Interviewer: The target is a bacterial DUF5615 domain-containing protein: MAIALYMDVHVPQAITDQLRRRGIDVLTAIEDSSAELTDEALLERASSLGRVLFTQDIRFKALAEDWQRQERPFAGLIFGHQLGGTLGQFVKDLELIALASESEEWLNVVDYLPF

The starting minibinder is: MSKKEREAYELKLLLQKLRIQKFMRELGISLSEEEQEEGAKLLVKAKKALGSKVEIEQAVKDFYRLKKGPIPNQ

The predicted pose of the binder on its target:
């Protein structure tokens, strides 16, 4: 089934808006009243909701990689390499992931975009 | 296969092709269009047969090592 996304506080709203226009299930940390949480708490929150987290913060990626090493479970994290793509490219890549992958593929996974 | 099922398969194939391109680029290996398509079809099939993402990635890596020889780094 299509996966649902959780957007970090600083992810540009244009990405969220474009994904929603394409029918993708997206929740932002701001909308979830979670803008003041630490990155650790945000990853835990997204995971409790069964959502794959999207961030452009390399330190957030490093945190999730620490969780992999600790064997601490999470629902997945996708890191968007800011210098590696346009907002439009992130929208296209995230849409493909949401439509063509399943939640099980993302359990305890850290990956990056663009492709 | 219905039209809807074919479209869903094509999206899965595209996703795996892009994953293979990214993975092999990280290893410094260039792939022909034919090799990318072959690998993508293998990964889609192996996902159902092998189960975990780690096992699928290793199977694709081993497949390309057999075709390309030892991977030079990383």
């Amino acid at each position: 089934m299509a996966i649902a996304l959780y957007m970090d506080v600083h992810v540009p709203q244009a990405i969220t808006d474009q994904l929603r226009r394409r029918g993708i299930d997206v929740l932002t940390a701001i909308e979830d009243s979670s803008a003041e949480l630490t990155d650790e708490a945000l990853l835990e929150r997204a995971s409790s909701l069964g959502r794959v987290l999207f961030t452009q913060d390399i330190r957030f990626k490093a945190l999730a990689e620490d969780w992999q090493r600790q064997e601490r479970p999470f629902a997945g994290l996708i890191f968007g390499h800011q210098l590696g793509g346009t907002l439009g490219q992130f929208v296209k890549d995230l849409e493909l992931i949401a439509l063509a992958s399943e939640s099980e593929e993302w359990l305890n996974v850290v990956d990056y975009l663009p492709f | 296969m219905s039209k809807k099922e074919r479209e869903a398969y094509e999206l899965k194939l595209l996703l795996q092709k892009l994953r293979i391109q990214k993975f092999m680029r990280e290893l410094g290996i260039s792939l022909s269009e034919e090799e990318q398509e072959e690998g993508a079809k293998l990964l889609v099939k192996a996902k159902k047969a092998l189960g975990s993402k780690v096992e699928i990635e290793q199977a694709v890596k081993d497949f390309y090592r057999l075709k390309k020889g030892p991977i030079p780094n990383q």

Designer: All structures and changes in binding here are predictions, not measurements.

Interviewer: Would swapping binder lysine 12 to glutamate and arginine 19 to alanine make a stronger or weaker candidate?

Designer: Far weaker, by prediction. Originally, these first-helix residues rest on target Ala100 and form a salt bridge with target Glu105, respectively. The variant cannot be placed reliably. Losing positive charges and adding a negative one probably suits this acidic surface poorly.

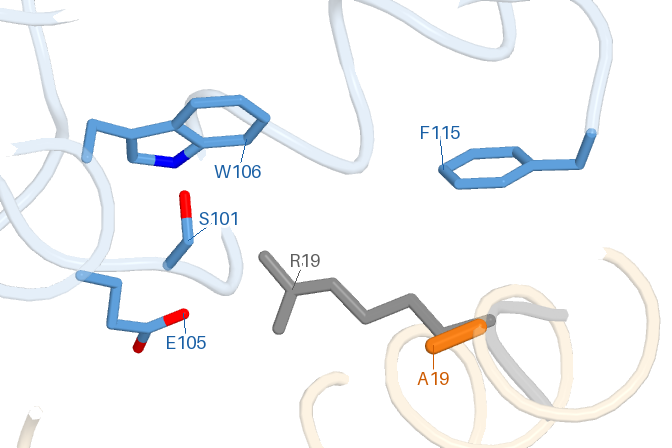
Binder arginine 19 to alanine, overlaid on the earlier pose, with the old side chain gray, the new orange, and target Ser101, Glu105, Trp106 and Phe115 blue. These views use one predicted model apiece and draw its polar contacts as dashes; the text goes by what most predictions agree on, which may be fewer bonds.

Interviewer: What do leucine 15 to tryptophan and lysine 47 to tyrosine do to affinity?

Designer: They reduce predicted affinity. Binder Trp15 keeps leucine's contacts and adds target Ile97, Glu105 and Trp106. On the binder's second helix, Tyr47 trades a salt bridge with target Glu105 for hydrogen bonds, while binder Glu26 stops packing against target Tyr112. The added bulk may disturb the fit.

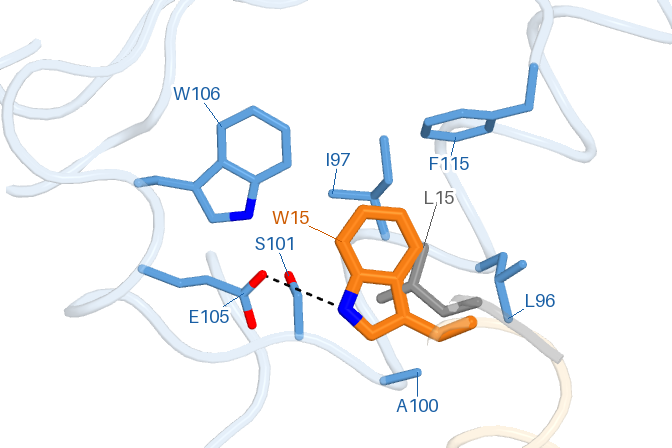
Leucine 15 to tryptophan, with target Leu96, Ile97, Glu105 and Trp106.

Interviewer: Do alanine 8 to leucine and leucine 50 to asparagine weaken binding?

Designer: No, they strengthen modelled binding, making this the incumbent, the design to beat. Neither position had steady contact. Now Leu8 grazes target Leu99 and Ala100, and Asn50 brushes target Glu102, Glu104 and Glu105. Each plausibly matches its neighbours' polarity, although binder Lys47 loses its salt bridge.

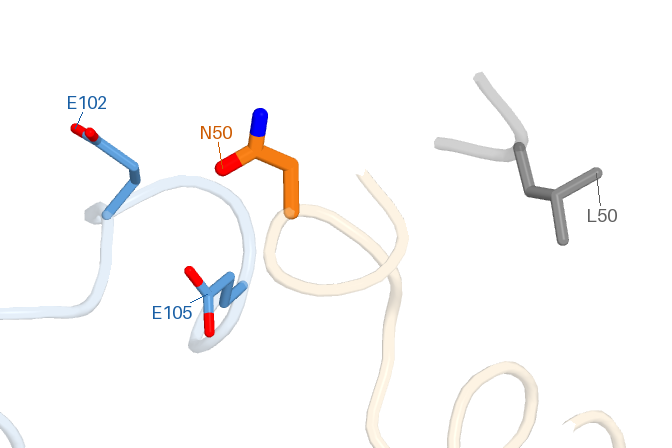
Leucine 50 to asparagine, with target Glu102 and Glu105.

Interviewer: Is the candidate stronger or weaker with lysine 12 to tyrosine and serine 52 to glutamate?

Designer: Weaker, the prediction says. Tyr12 still rests on target Ala100, while loop position 52 moves from grazing target Glu105 to Glu104, where like charges may repel. The binder shifts, regaining Lys47's salt bridge but losing the one from its Lys53 to target Asp111.

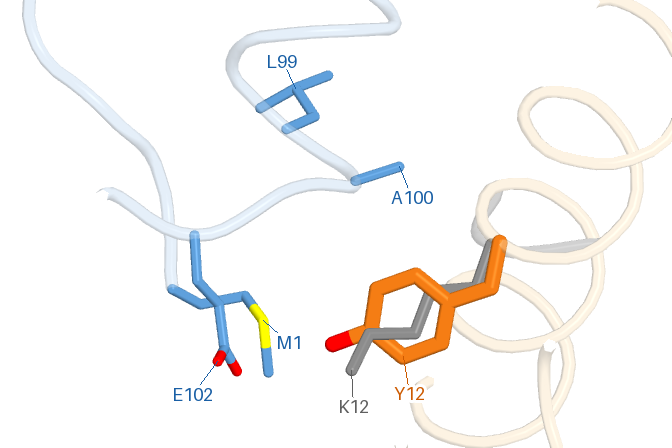
Lysine 12 to tyrosine, with target Leu99, Ala100 and Glu102.

Interviewer: What happens to affinity with leucine 8 to valine and lysine 22 to histidine?

Designer: It is predicted to fall sharply. Val8 loses leucine's light contacts. His22 still lies against target Tyr112 and Phe115, but lacks lysine's salt bridge to target Asp111 and hydrogen-bonds to Tyr112 without holding its backbone. Shorter and mostly neutral, histidine probably substitutes poorly.

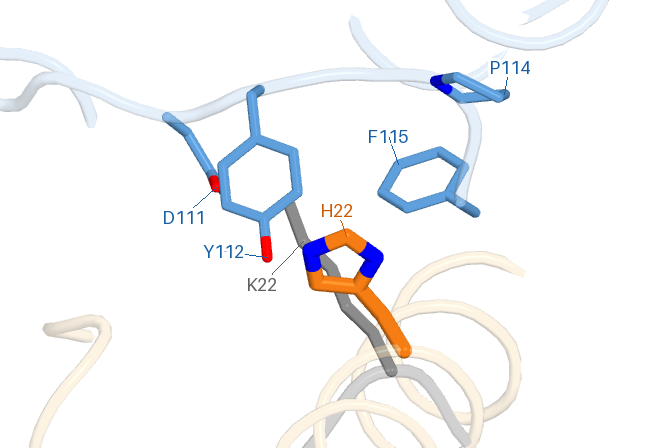
Lysine 22 to histidine, with target Asp111, Tyr112 and Phe115.

Interviewer: Do arginine 19 to leucine and lysine 22 to isoleucine weaken binding?

Designer: Yes, greatly, in the prediction, and no dependable pose emerges. These hydrocarbon side chains cannot replace the salt bridges to target Glu105 and Asp111, a likely cause.

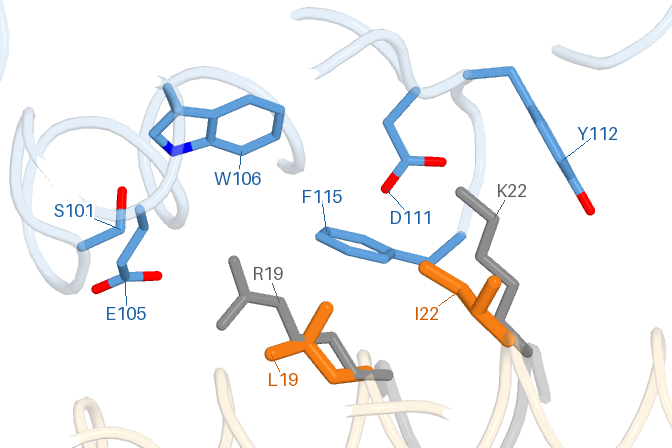
Arginine 19 to leucine and lysine 22 to isoleucine, overlaid on the earlier pose, with target Glu105, Asp111 and Tyr112.

Interviewer: Would leucine 14 to phenylalanine with glycine 51 to arginine bind more strongly or more weakly?

Designer: More weakly, as modelled. Phe14 meets target Leu96 just as leucine does, and Arg51 loses glycine's faint contact with target Glu105. The contacts explain little, though the binder's loop may need glycine's flexibility.

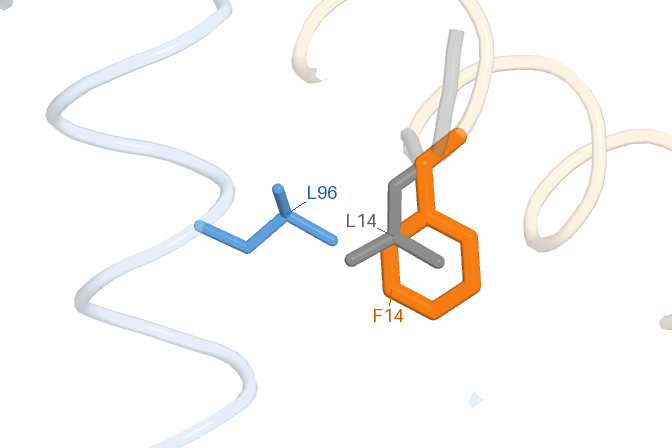
Leucine 14 to phenylalanine, with target Leu96.

Interviewer: How does affinity respond to leucine 8 to valine and leucine 15 to asparagine?

Designer: Computed affinity drops. Val8 again makes no lasting contact. Binder Leu15 nestles among target Leu96, Ala100, Ser101 and Phe115, whereas Asn15 keeps only Leu96 and Ala100. Burying a polar amide in this mostly oily patch is probably costly.

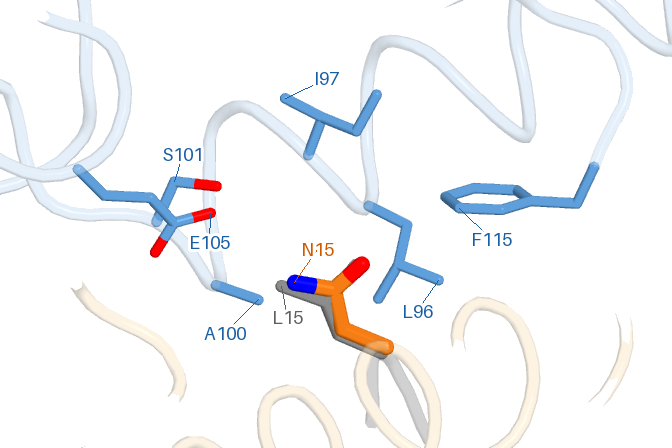
Leucine 15 to asparagine, with target Leu96, Ala100, Ser101 and Phe115.

Interviewer: Does binding suffer with leucine 8 to phenylalanine and leucine 11 to phenylalanine?

Designer: Yes, it is predicted to. Phe8 turns a light touch into packing along target Leu99 through Glu102, and Phe11 adds target Ala100 to Leu96 and Leu99. Elsewhere, salt bridges rearrange and binder Leu15 and Glu26 lose some packing, so the rings may unsettle the helix.

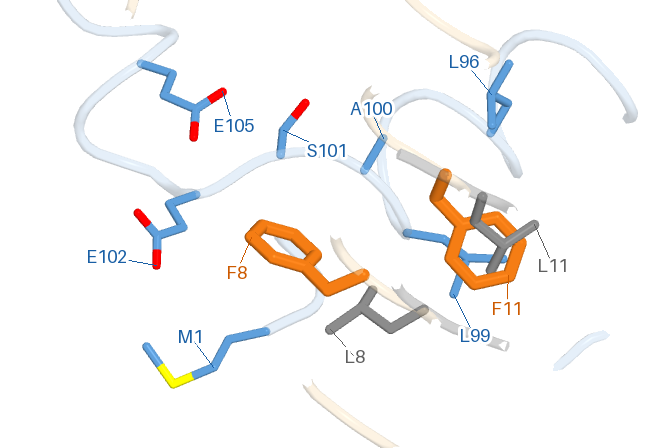
Leucines 8 and 11 to phenylalanine, with target Leu96, Leu99, Ala100 and Glu102.

Interviewer: Stronger or weaker with lysine 47 to isoleucine and glutamate 57 to lysine?

Designer: Stronger, by prediction, and this step becomes the incumbent. Ile47 leans on target Glu105, where lysine no longer had steady contact, and binder Lys12 gains a hydrogen bond to target Ala100's backbone, though binder Lys53 loses its salt bridge. Position 57, on the binder's third helix, stays off the interface, but its charge reversal may suit the acidic site. Either swap could be responsible.

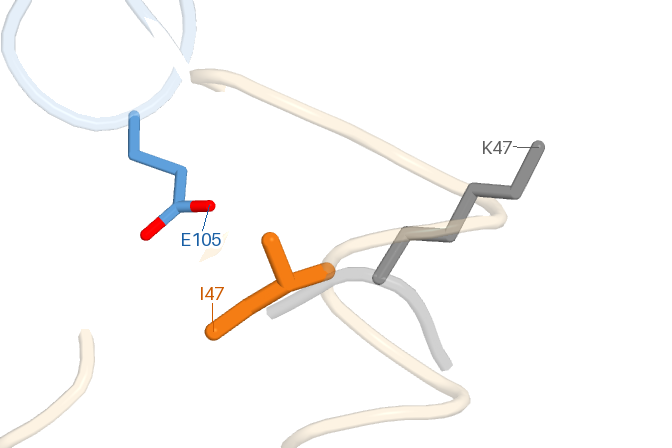
Lysine 47 to isoleucine, with target Glu105.

Interviewer: What do leucine 18 to phenylalanine and arginine 25 to valine do to affinity?

Designer: They leave predicted affinity about level, so the incumbent stays. Phe18 keeps target Phe115 and adds Leu96, while Val25 gives up arginine's hydrogen bond to the Phe115 backbone. These changes may cancel, or both may be minor.

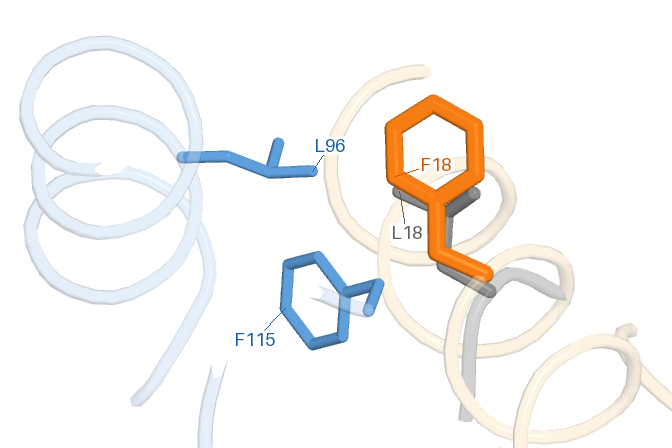
Leucine 18 to phenylalanine, with target Leu96 and Phe115.

Interviewer: Do glutamine 16 to arginine and serine 52 to glycine weaken binding?

Designer: No, modelled binding looks unaffected. Unlike glutamine, Arg16 engages the target, bonding to Ala100's backbone and pairing with Glu105. Gly52 loses serine's backbone hydrogen bond with target Glu104 and its packing against target Leu107, perhaps offsetting that. Neither swap is kept.

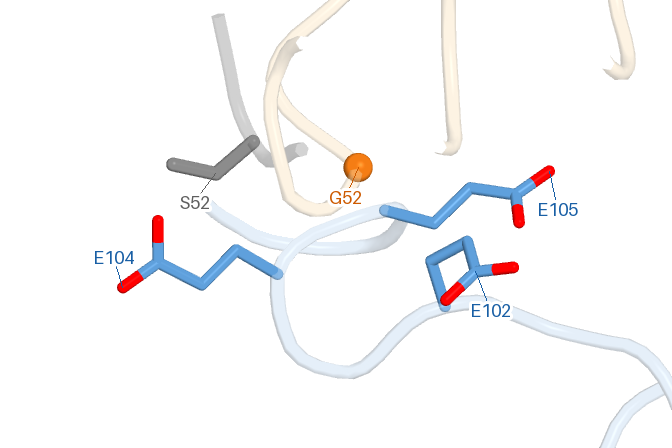
Serine 52 to glycine, with target Glu102, Glu104 and Glu105.

Interviewer: Would glutamate 55 to aspartate and isoleucine 56 to valine give a stronger or weaker candidate?

Designer: Stronger, the prediction suggests, and both join the incumbent. They sit where the binder's loop enters its third helix, without steady target contact before or after. The contacts don't explain the gain.

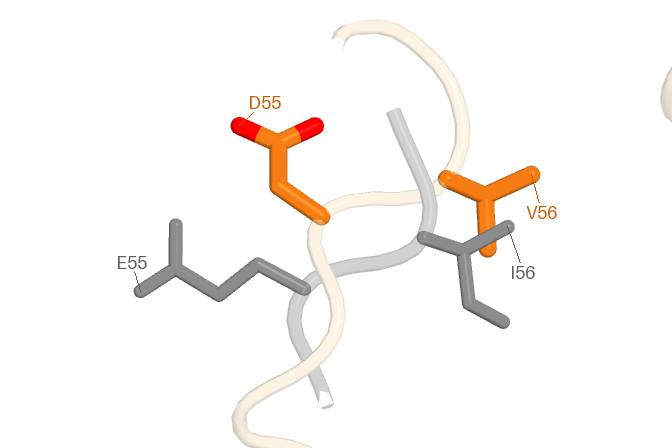
Glutamate 55 to aspartate and isoleucine 56 to valine, with no target residue near enough to draw.

Interviewer: What about affinity with leucine 8 to lysine and leucine 18 to methionine?

Designer: It is computed to stay about the same, so the incumbent stands. Lys8 replaces glancing contacts with a hydrogen bond to target Leu99's backbone and a salt bridge to target Glu102, and Met18 keeps target Phe115. However, binder Leu11 and Lys12 lose packing on target Leu96 and Ala100, respectively, which may balance that.

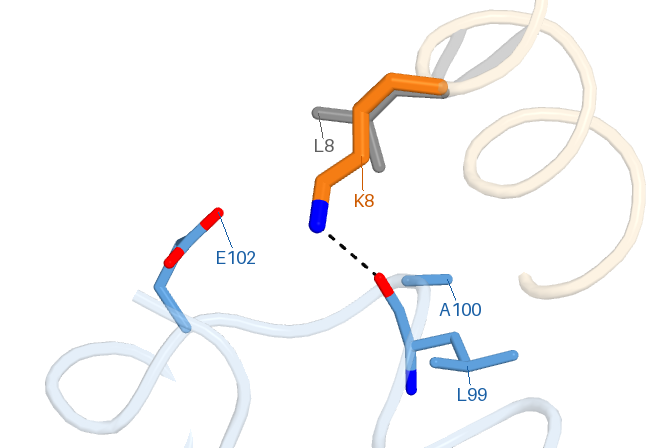
Leucine 8 to lysine, with target Leu99, Ala100 and Glu102.

Interviewer: Do lysine 22 to arginine and leucine 31 to methionine weaken binding?

Designer: No, predicted binding holds steady, and neither is carried forward. Arg22 reproduces lysine's contacts with target Asp111, Tyr112 and Phe115, suggesting that length and positive charge are what count. Binder loop position 31 remains out of contact.

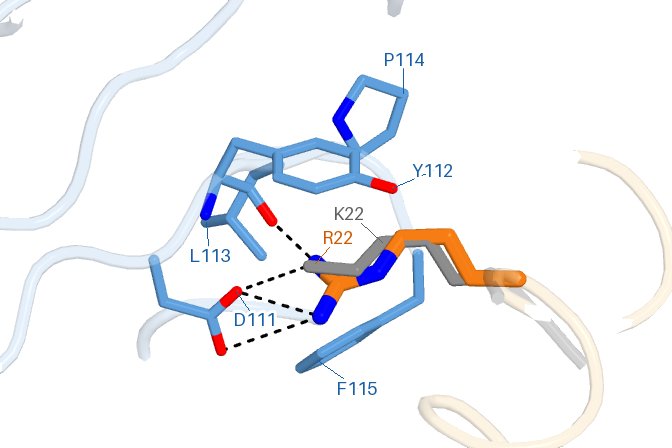
Lysine 22 to arginine, with target Asp111, Tyr112 and Phe115.

Interviewer: Is a variant with leucine 8 to histidine and leucine 14 to valine stronger or weaker?

Designer: Neither; it is predicted to be equivalent, leaving the incumbent in place. His8 skims target Leu99 and Ala100 like leucine, plus Glu102. Val14 still reaches target Leu96, although binder Leu11 no longer does. A smaller hydrophobic residue seems adequate at 14.

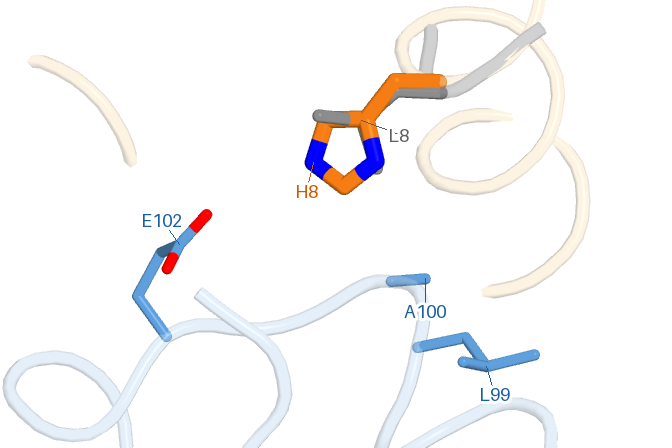
Leucine 8 to histidine, with target Leu99, Ala100 and Glu102.

Interviewer: What do leucine 18 to lysine and serine 52 to glycine do to affinity?

Designer: Expected affinity is essentially unchanged, so neither stays. Lys18 keeps target Phe115 and adds Leu96, presumably through its hydrocarbon stem. Gly52 loses serine's hydrogen bonds to the backbones of target Glu104 and Leu107, and binder Lys12 and Arg19 lose salt bridges. The contacts leave this tolerance unexplained.

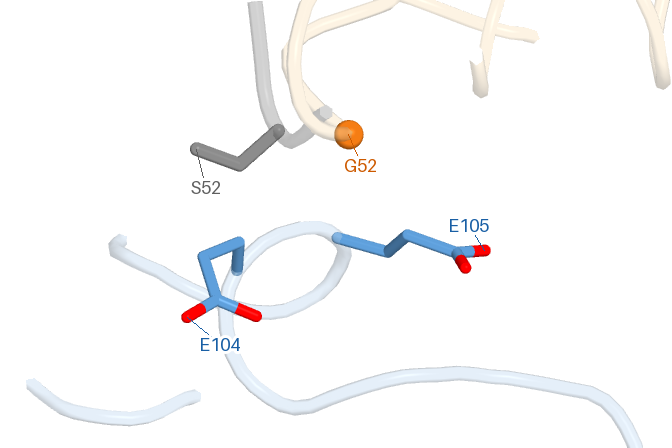
Serine 52 to glycine, with target Glu104 and Glu105.

Interviewer: Which design comes out best?

Designer: The one combining alanine 8 to leucine, lysine 47 to isoleucine, leucine 50 to asparagine, glutamate 55 to aspartate, isoleucine 56 to valine and glutamate 57 to lysine. It is predicted to bind far better than the start, with a confidently modelled interface: MSKKERELYELKLLLQKLRIQKFMRELGISLSEEEQEEGAKLLVKAIKANGSKVDVKQAVKDFYRLKKGPIPNQ

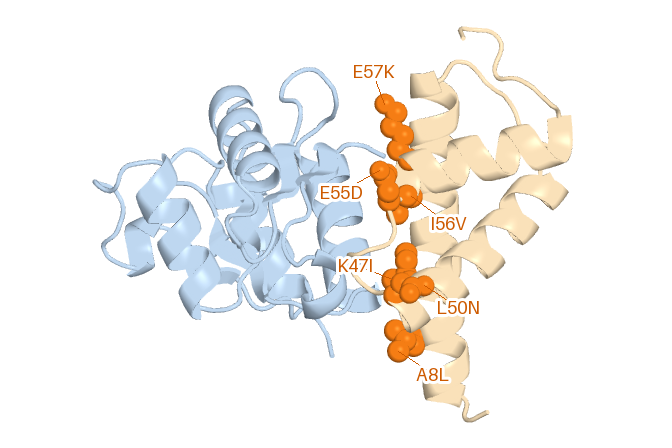
The whole final complex, with the target pale blue, the binder pale orange and side chains changed from the start as orange spheres.

Interviewer: What does this target want from a binder?

Designer: The predictions favor a first helix that lays binder Leu11, Leu14, Leu15 and Leu18 across target Leu96, Ala100 and Phe115. Position 18 appears to accept various long or bulky side chains. Alongside belong long, positive residues: binder Lys12 for target Glu105, and binder Arg19 plus lysine or arginine at 22 for target Asp111, with 22 also holding target Tyr112's backbone.

Binder Ile47 against target Glu105 and Ser52 along the target backbone extend the interface, though variants lacking that serine can hold level. The predicted gains come from paired swaps at the edge or away from the target.

The predictions discourage stripping positive charge from binder positions 12, 19 and 22, putting large rings at 11, 14 or 15, making 15 polar, or placing an acid at 52. Because every step pairs its swaps, each of these preferences remains an inference.